Researcher: The target is a Veg family protein from Pumilibacteraceae, possibly just one domain of it. The site spans a helix, several strands and nearby loops, and the binder is an antibody Fv.

Target sequence: MRKCAKSIDEVKDYVRNLVGSPLKISVNKGRKKIIRYSGSVLAVYPQVFTLKIADNKNLELLSCSYSDIICGDIKLSEATAR

Starting binder: VH: EVQLQQSGPVLVKPGASVKISCKASGYKFTSYEMHWVRQSNGKSLEWIGRIVPGNGRTSYKHNFKDKASLTVDKSSSTAYMELHSLTSEDSAVYYCARENDEYWGQGTTLTVSS VL: QAVVTQESALTTSPGETVTLTCRSSTGAVSKKYAANWVQEKPDHLFTGLIAGYIYQLPGVPARFSGSLIGDKAALTITGAQTEDEAIYFCALLDVTDQVFGGGTKLTVL

Predicted structure:
């Protein structure tokens, strides 16, 4: 609770406003390993949201908790170039 | 209580355009996508497209991208669908539905008749 | 594009468990799509039941559950009731597309 001021509802709104945008996705796998994907938001649910991954043949859908955004384990940014 | 209230039935001639409204209440309008779906007589549901009210972004099914235009008015919590160049094949009941198909409007019957 | 196939009709009895299925012509649904389940009652009364294969939407009776069975999305009604007589649509979602199945007419005798 002390780590982040953002609420789950604020994070849901943030994720929902990314719908329709191509994204750069960073996933912290632990042990200082960061994996980067290209994709977009597929769906937003009460408990989780899902990302459609565009640049990986073995991973097409990624399920994420809103806490992953709050704690910084998943970072999303718009790929607005082009 | 979430409610989606659509505008009333419409009868128009071929070639016309119409604008169907969907007024939302009972929730924060900008926090959820709005989808549009139609059902022709005796047929399955067809997804037309969606809009993100917070930023106005739209996505359309390919065959509707020249047929439909989706907009919102955030101040009135109302989503709109304008349909262009209508033909008798566009006669159907049109629905708005909040994201995840959770809540649906009551439907707007569109009749295109010469 | 994808054709979404559902049983055209199923019959069950009050208290029984019935499972409706939803498949895609393009193969395993869980690898490419999200899936939603929608109930239509008489006079065009549409209500969402399940989103994302398994997430029961708020206010939906506990007897409705979603799952994945093999290559298909599934809707299970555990202990069917007479008011569950309806048409059930599944929808498969991609980022810029949504495709509905033809609907399953469920009769509860």
């Amino acid at each position: 609770m002390r780590k982040c001021a953002k609420s789950i509802d604020e994070v849901k709104d943030y994720v929902r406003n990314l719908v329709g945008s191509p994204l750069k996705i960073s996933v912290n796998k632990g042990r200082k390993k960061i994996i980067r994907y290209s994709g977009s938001v597929l769906a937003v649910y009460p408990q989780v949201f899902t990302l459609k991954i565009a640049d990986n043949k073995n991973l097409e859908l990624l399920s994420c908790s809103y806490s992953d955004i709050i704690c910084g384990d998943i970072k999303l940014s718009e790929a607005t170039a082009r | 209580e979430v409610q989606l209230q659509q505008s009333g039935p419409v009868l128009v001639k071929p070639g016309a355009s119409v604008k169907i409204s969907c007024k939302a209440s009972g929730y924060k309008f900008t926090s959820y996508e709005m989808h549009w779906v139609r059902q022709s007589n005796g047929k399955s549901l067809e997804w037309i497209g969606r809009i993100v009210p917070g930023n106005g972004r739209t996505s359309y099914k390919h065959n509707f991208k020249d047929k439909a235009s989706l907009t919102v008015d955030k101040s009135s919590s109302t989503a709109y669908m304008e349909l262009h160049s209508l033909t008798s094949e566009d006669s159907a009941v049109y629905y708005c539905a909040r994201e995840n198909d959770e809540y649906w409007g009551q439907g707007t019957t569109l009749t295109v008749s010469s | 594009q994808a054709v979404v196939t559902q049983e055209s009709a199923l019959t069950t009895s009050p208290g029984e468990t019935v499972t409706l299925t939803c498949r895609s012509s393009t193969g395993a649904v869980s690898k490419k799509y999200a899936a939603n389940w929608v109930q239509e009652k008489p006079d065009h009364l549409f209500t969402g039941l399940i989103a994302g294969y398994i997430y029961q939407l708020p206010g939906v009776p506990a007897r409705f559950s979603g799952s994945l069975i093999g290559d298909k999305a599934a809707l299970t009604i555990t202990g069917a009731q007479t008011e569950d007589e309806a048409i059930y649509f599944c929808a498969l979602l991609d980022v810029t597309d949504q495709v509905f199945g033809g609907g399953t007419k469920l009769t509860v005798l």

Modeller: These structures and binding effects are model predictions, and experiments might show otherwise. Numbering runs sequentially along each chain. Residues called heavy or light are the binder's, and the rest are the target's. Each mutant is built on and compared with the incumbent, the best design so far.

Researcher: Take isoleucine in place of heavy Val52, which rests on Val19, with leucine in place of light Lys32, which has a backbone hydrogen bond to Lys52. Is the target predicted to be bound less tightly?

Modeller: Yes, less tightly. The isoleucine only grazes Arg16 and Asn17. The leucine lies against Lys52, Glu60 and Leu61 without the hydrogen bond, and light Asp94 loses its salt bridge to Lys52. Those polar losses may matter, but either replacement could be responsible.

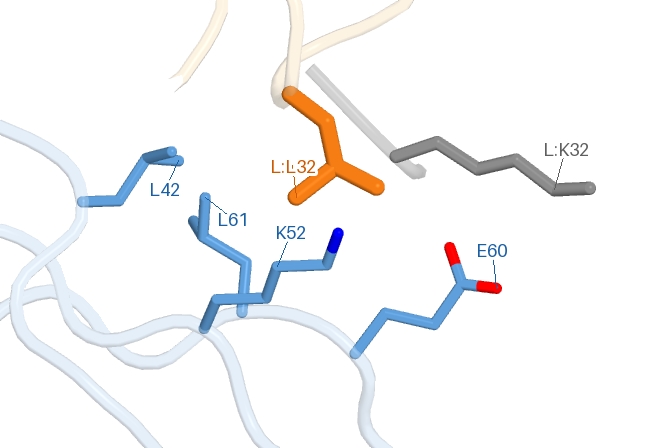
Leucine in place of light Lys32 near Lys52, Glu60 and Leu61, with the old side chain gray, the new one orange and target residues blue. The close-ups each come from a single predicted structure, whose polar contacts are dashed; a bond that most other predictions lack is treated as absent in the text.

Researcher: Light Thr96 has no steady contact. Does asparagine in its place make the binder less effective in the model?

Modeller: No, more effective, and this mutant becomes the incumbent. The asparagine brushes Gly20. An amide may suit the exposed backbone there, though so faint a contact explains little.

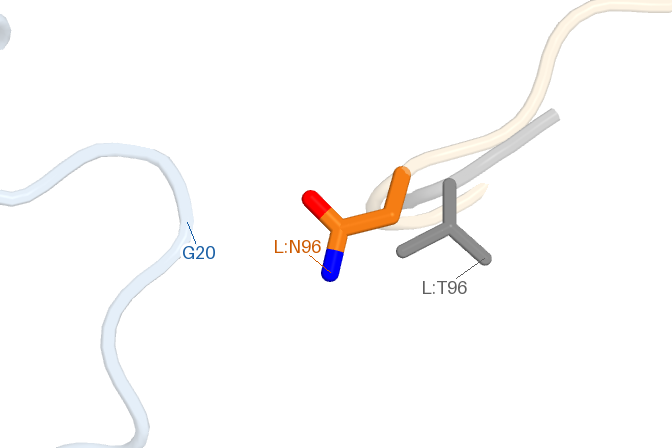
Asparagine in place of light Thr96, beside Gly20.

Researcher: Consider valine in place of light Lys31, which skims Glu60 and Leu61, with tryptophan in place of light Gly52, which skims Tyr45. Would one anticipate weaker binding?

Modeller: Yes, far weaker binding is anticipated. The complex has no reliable predicted arrangement, so there are no new contacts to interpret or to separate the replacements.

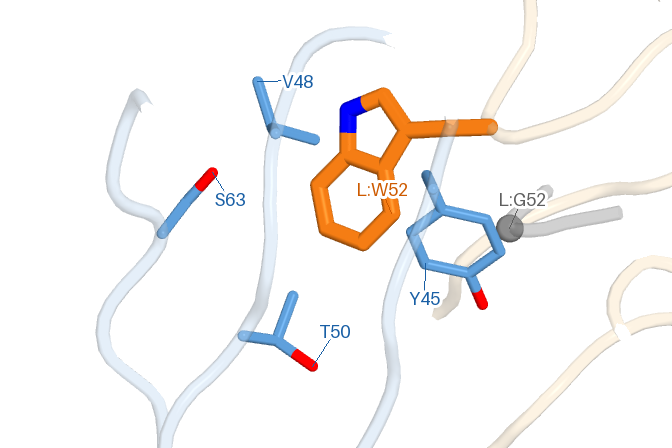
Tryptophan in place of light Gly52, with Tyr45, Val48 and Thr50.

Researcher: Does histidine in place of light Gly52, at that same edge of Tyr45, hurt predicted binding?

Modeller: Yes, it hurts. The histidine settles against Tyr45, while light Tyr55 leaves that ring and meets Gln47. The new contact seems to displace a useful aromatic pairing.

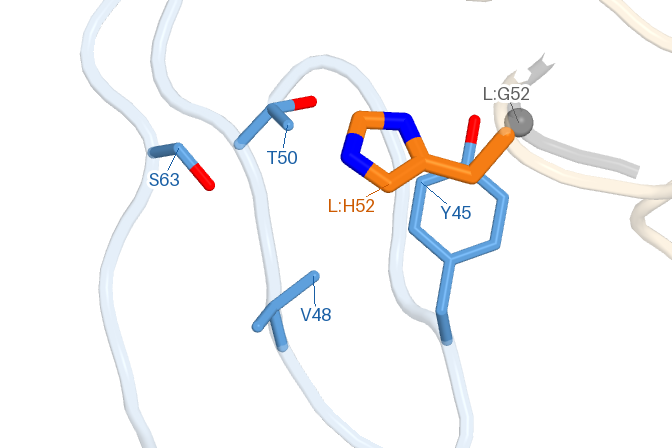
Histidine in place of light Gly52, with Tyr45, Val48 and Thr50.

Researcher: Heavy Arg57 hydrogen-bonds to Ser21 and the Asn17 backbone, covers Gly20 and forms a salt bridge with Glu78. Light Ser30 grazes Leu61. With glycine in place of the arginine and isoleucine in place of the serine, is the modelled hold looser?

Modeller: Yes, looser. Glycine keeps no steady contact, and isoleucine still only grazes Leu61. Losing the arginine's polar network is the likelier cause, though it is not tested alone.

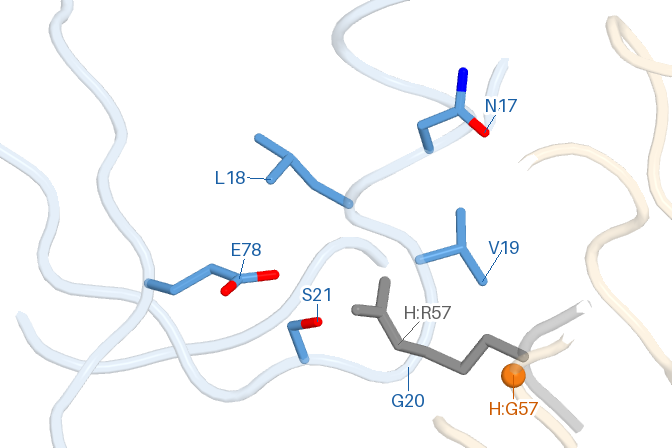
Glycine in place of heavy Arg57, with Asn17, Gly20, Ser21 and Glu78.

Researcher: Light Tyr33 has marginal contact with Leu42 and Leu61. Does methionine in its place render the binder less effective?

Modeller: Yes, far less effective, by prediction. Methionine retains just a faint touch on Leu42. The contacts don't explain so large a drop, but the ring may support the shape of its own loop.

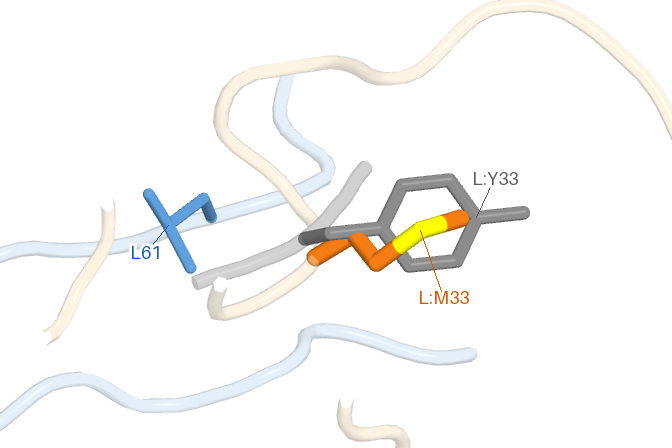
Methionine in place of light Tyr33, near Leu61.

Researcher: Take isoleucine in place of heavy Val52 again, over Val19, now with valine in place of light Leu93, which skims Leu42. Would one expect poorer binding?

Modeller: No, better binding is expected, and both enter the incumbent. Isoleucine stays on Val19 and valine still skims Leu42, while light Ala34 loosens from Leu42. Light Val95 and light Asn96 close onto Gly20, the asparagine hydrogen-bonding to its backbone. The light CDR3 loop may be better seated, but neither replacement can claim the credit alone.

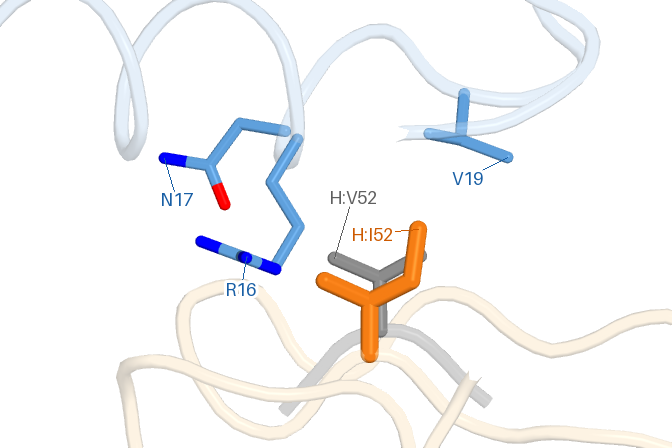
Isoleucine in place of heavy Val52, with Arg16, Asn17 and Val19.

Researcher: Light Ala34 now just brushes Leu42 and Tyr45. Does aspartate in its place hurt?

Modeller: No, predicted binding is essentially unchanged, so the incumbent stays. Aspartate contacts Leu42 and hydrogen-bonds to Tyr45 and Thr50, and light Val93 closes onto Leu42. The cost of taking a charge out of water may cancel those gains.

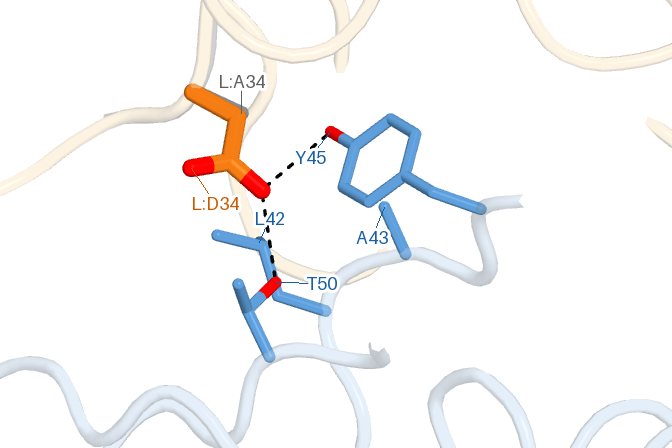
Aspartate in place of light Ala34, with Leu42, Tyr45 and Thr50.

Researcher: Light Gly52 skims Tyr45, and light Tyr55 lies against Tyr45 and Val48. With phenylalanine in place of each, is the target bound less tightly?

Modeller: No, about equally tightly in the model, and neither is kept. Light Phe52 reaches Tyr45, Val48 and Thr50, while light Phe55 preserves the tyrosine's contacts. So a ring can fit at light 52, perhaps provided its neighbour stays on Tyr45.

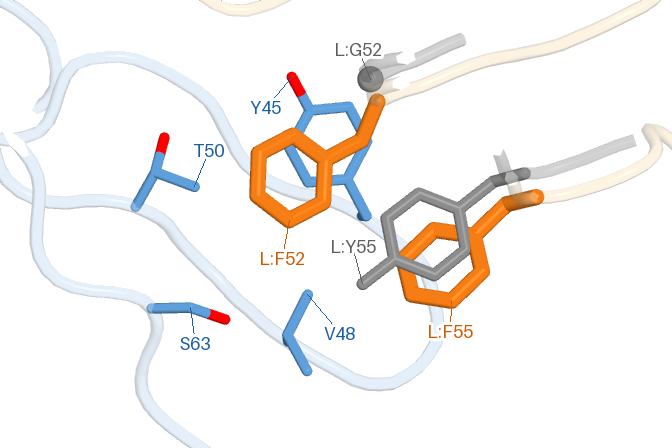
Phenylalanine in place of both light Gly52 and light Tyr55, with Tyr45, Val48 and Thr50.

Researcher: Heavy Ile52 sits on Val19, and heavy Asn55 hydrogen-bonds to the Asn17 backbone. Do glutamate in place of the first and histidine in place of the second make a less effective binder?

Modeller: Yes, it is predicted to be less effective. Glutamate leaves Val19 and only grazes Asn17. Histidine hydrogen-bonds to Asn17, and heavy Arg50 gains a bond to the Val19 backbone. A charge probably suits the nonpolar valine poorly, though histidine may share the blame.

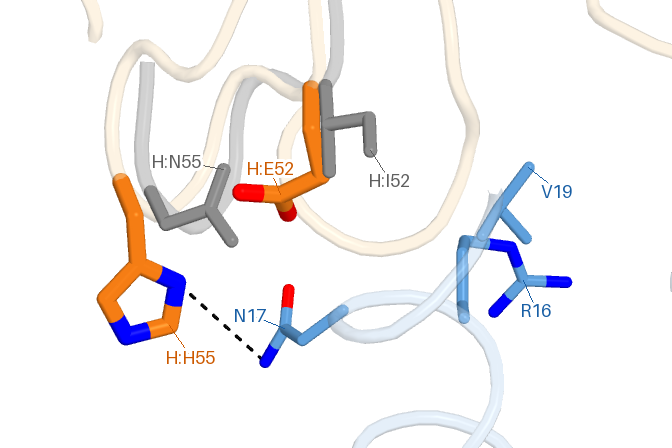
Glutamate in place of heavy Ile52 and histidine in place of heavy Asn55, with Arg16, Asn17 and Val19.

Researcher: Would one anticipate weaker binding with arginine in place of light Lys31, at the fringe of Glu60 and Leu61?

Modeller: No, comparable binding is anticipated, and the lysine stays. Arginine forms a salt bridge with Glu60, but at the rim, competition from water probably leaves it worth little.

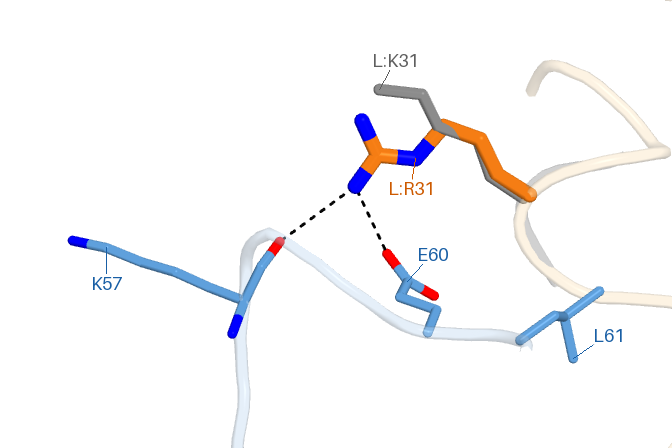
Arginine in place of light Lys31, with Glu60 and Leu61.

Researcher: Heavy Glu33 now lies against Arg16, and light Tyr53 has no steady contact. Does leucine in place of the glutamate, with threonine in place of the tyrosine, hurt binding?

Modeller: No, it is predicted to help, and both join the incumbent. Leucine spans Arg16 and Val19, while threonine makes no lasting contact. Heavy Arg50 bonds to the Val19 backbone, heavy Ile52 meets Asn17, and light Val93 meets Leu42. Leucine plausibly suits the valine and the arginine's hydrocarbon stem, although threonine could contribute indirectly.

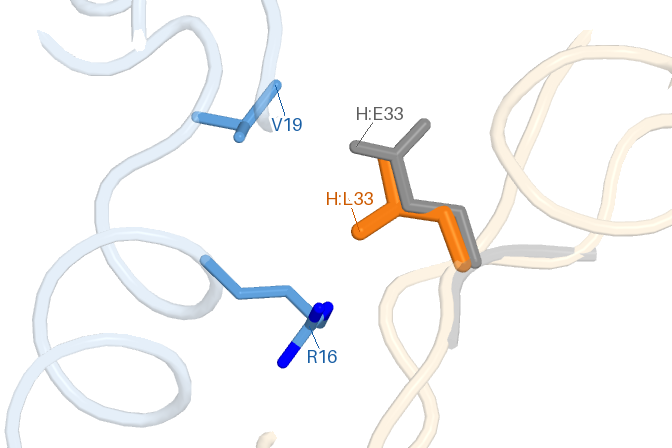
Leucine in place of heavy Glu33, with Arg16 and Val19.

Researcher: Heavy Glu99 lies along Arg16 in a salt bridge, and light Asp94 forms another with Lys52. Is the target held less tightly with aspartate in place of the former and serine in place of the latter?

Modeller: No, the computed hold is about the same, and neither is adopted. The shorter acid keeps its bridge, and heavy Tyr32 moves against Arg16. Serine merely brushes Leu42, and Lys52 loses both its bridge and its bond to light Lys32. Those links seem dispensable here, unless the gain at Arg16 compensates.

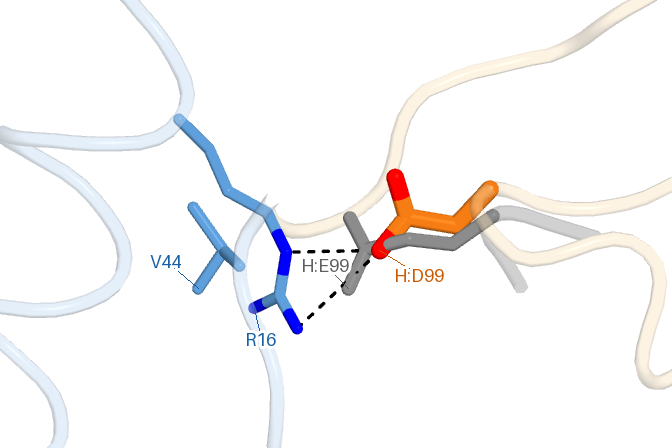
Aspartate in place of heavy Glu99, with Arg16 and Val44.

Researcher: Does valine in place of light Ala34, still only brushing Leu42 and Tyr45, make the binder less effective?

Modeller: No, it is modelled as equally effective, so alanine remains. Valine rests against Leu42. As with aspartate, closer contact brings no gain, suggesting a tolerant position.

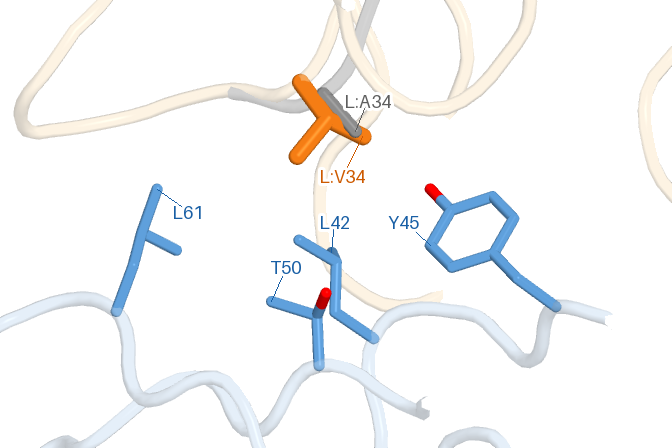
Valine in place of light Ala34, with Leu42 and Tyr45.

Researcher: Would one expect weaker binding from asparagine in place of light Asp94, the salt-bridge partner of Lys52?

Modeller: No, similar binding is expected, and the incumbent stands. A hydrogen bond to Lys52 succeeds the bridge. Together with the serine mutant, this suggests the charge is optional.

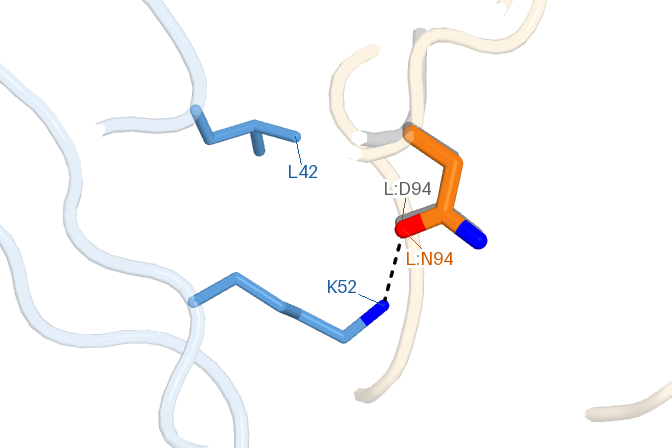
Asparagine in place of light Asp94, with Leu42 and Lys52.

Researcher: Heavy Tyr32 has only a glancing contact with Arg16. Does arginine in its place hurt?

Modeller: No, predicted binding hardly changes, and the tyrosine stays. The new arginine puts a like charge near Arg16, but water and flexible side chains may soften the repulsion.

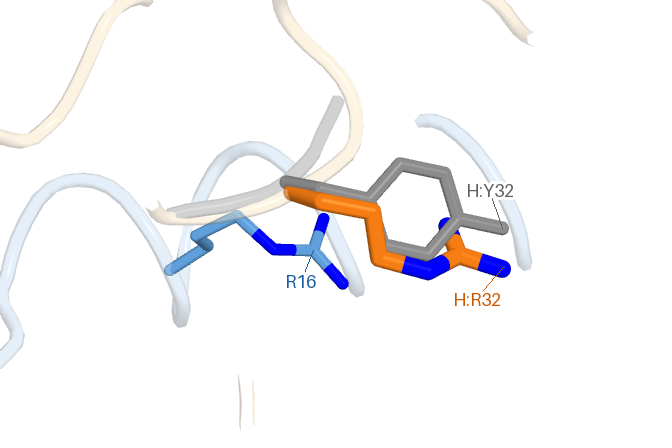
Arginine in place of heavy Tyr32, beside Arg16.

Researcher: Light Ala51, in the framework, sits against Tyr45, and light Val95 against Gly20, Ser40 and Lys52. With proline in place of the alanine and histidine in place of the valine, is the target bound less tightly?

Modeller: Yes, far less tightly, the model predicts. Proline only skims Tyr45, and histidine keeps Ser40 but trades Gly20 and Lys52 for Leu42. Heavy Leu33 and heavy Arg50 lose Val19, while heavy Ile52 shifts onto it from Asn17. Either proline's rigid backbone or histidine's bulk could be unseating the binder.

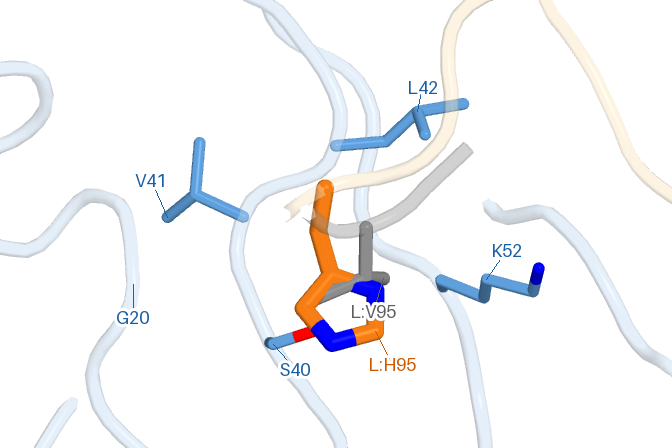
Histidine in place of light Val95, with Gly20, Ser40, Leu42 and Lys52.

Researcher: Which design is best overall?

Modeller: The one carrying heavy Leu33 and Ile52 with light Thr53, Val93 and Asn96. It is predicted to bind far better than the start, with a confidently modelled interface.

Final binder: VH: EVQLQQSGPVLVKPGASVKISCKASGYKFTSYLMHWVRQSNGKSLEWIGRIIPGNGRTSYKHNFKDKASLTVDKSSSTAYMELHSLTSEDSAVYYCARENDEYWGQGTTLTVSS VL: QAVVTQESALTTSPGETVTLTCRSSTGAVSKKYAANWVQEKPDHLFTGLIAGTIYQLPGVPARFSGSLIGDKAALTITGAQTEDEAIYFCALVDVNDQVFGGGTKLTVL

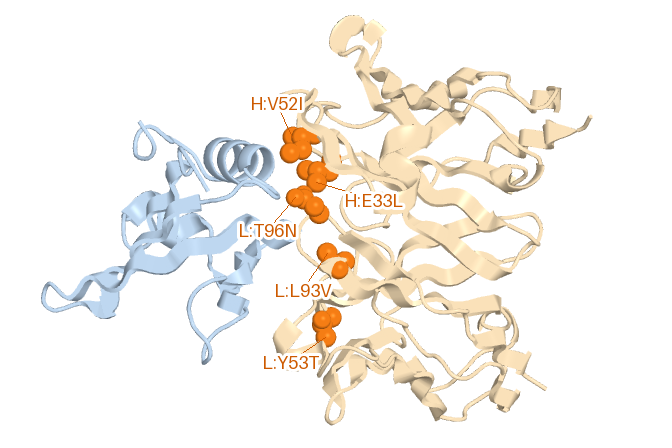
The final complex, with the target pale blue, the binder pale orange and side chains that differ from the start as orange spheres.

Researcher: What does this target want from a binder?

Modeller: The predictions favor nonpolar side chains at heavy 33 and 52, around Arg16, Asn17 and Val19, surrounded by polar partners. Heavy Ser31 bonds to Asp13, an acid at heavy 99 pairs with Arg16, and heavy Arg57 reaches Ser21 and Glu78. Heavy Arg50, Asn55 and Asn100 bond to the backbone of Val19, Asn17 and Val44, respectively.

On the light chain, they favor asparagine at 96 for the Gly20 backbone, compact valines at 93 and 95 against the strands, and alanine at 51 with an aromatic ring at 55 against Tyr45. Extra contacts from light 31 or 34 bring no predicted gain, and light 94 need not be charged.

Avoid methionine at light 33 and histidine at light 52. On the less certain evidence of paired replacements, also avoid losing heavy Arg57, charging heavy 52, and putting leucine at light 32, proline at light 51, tryptophan at light 52 or histidine at light 95.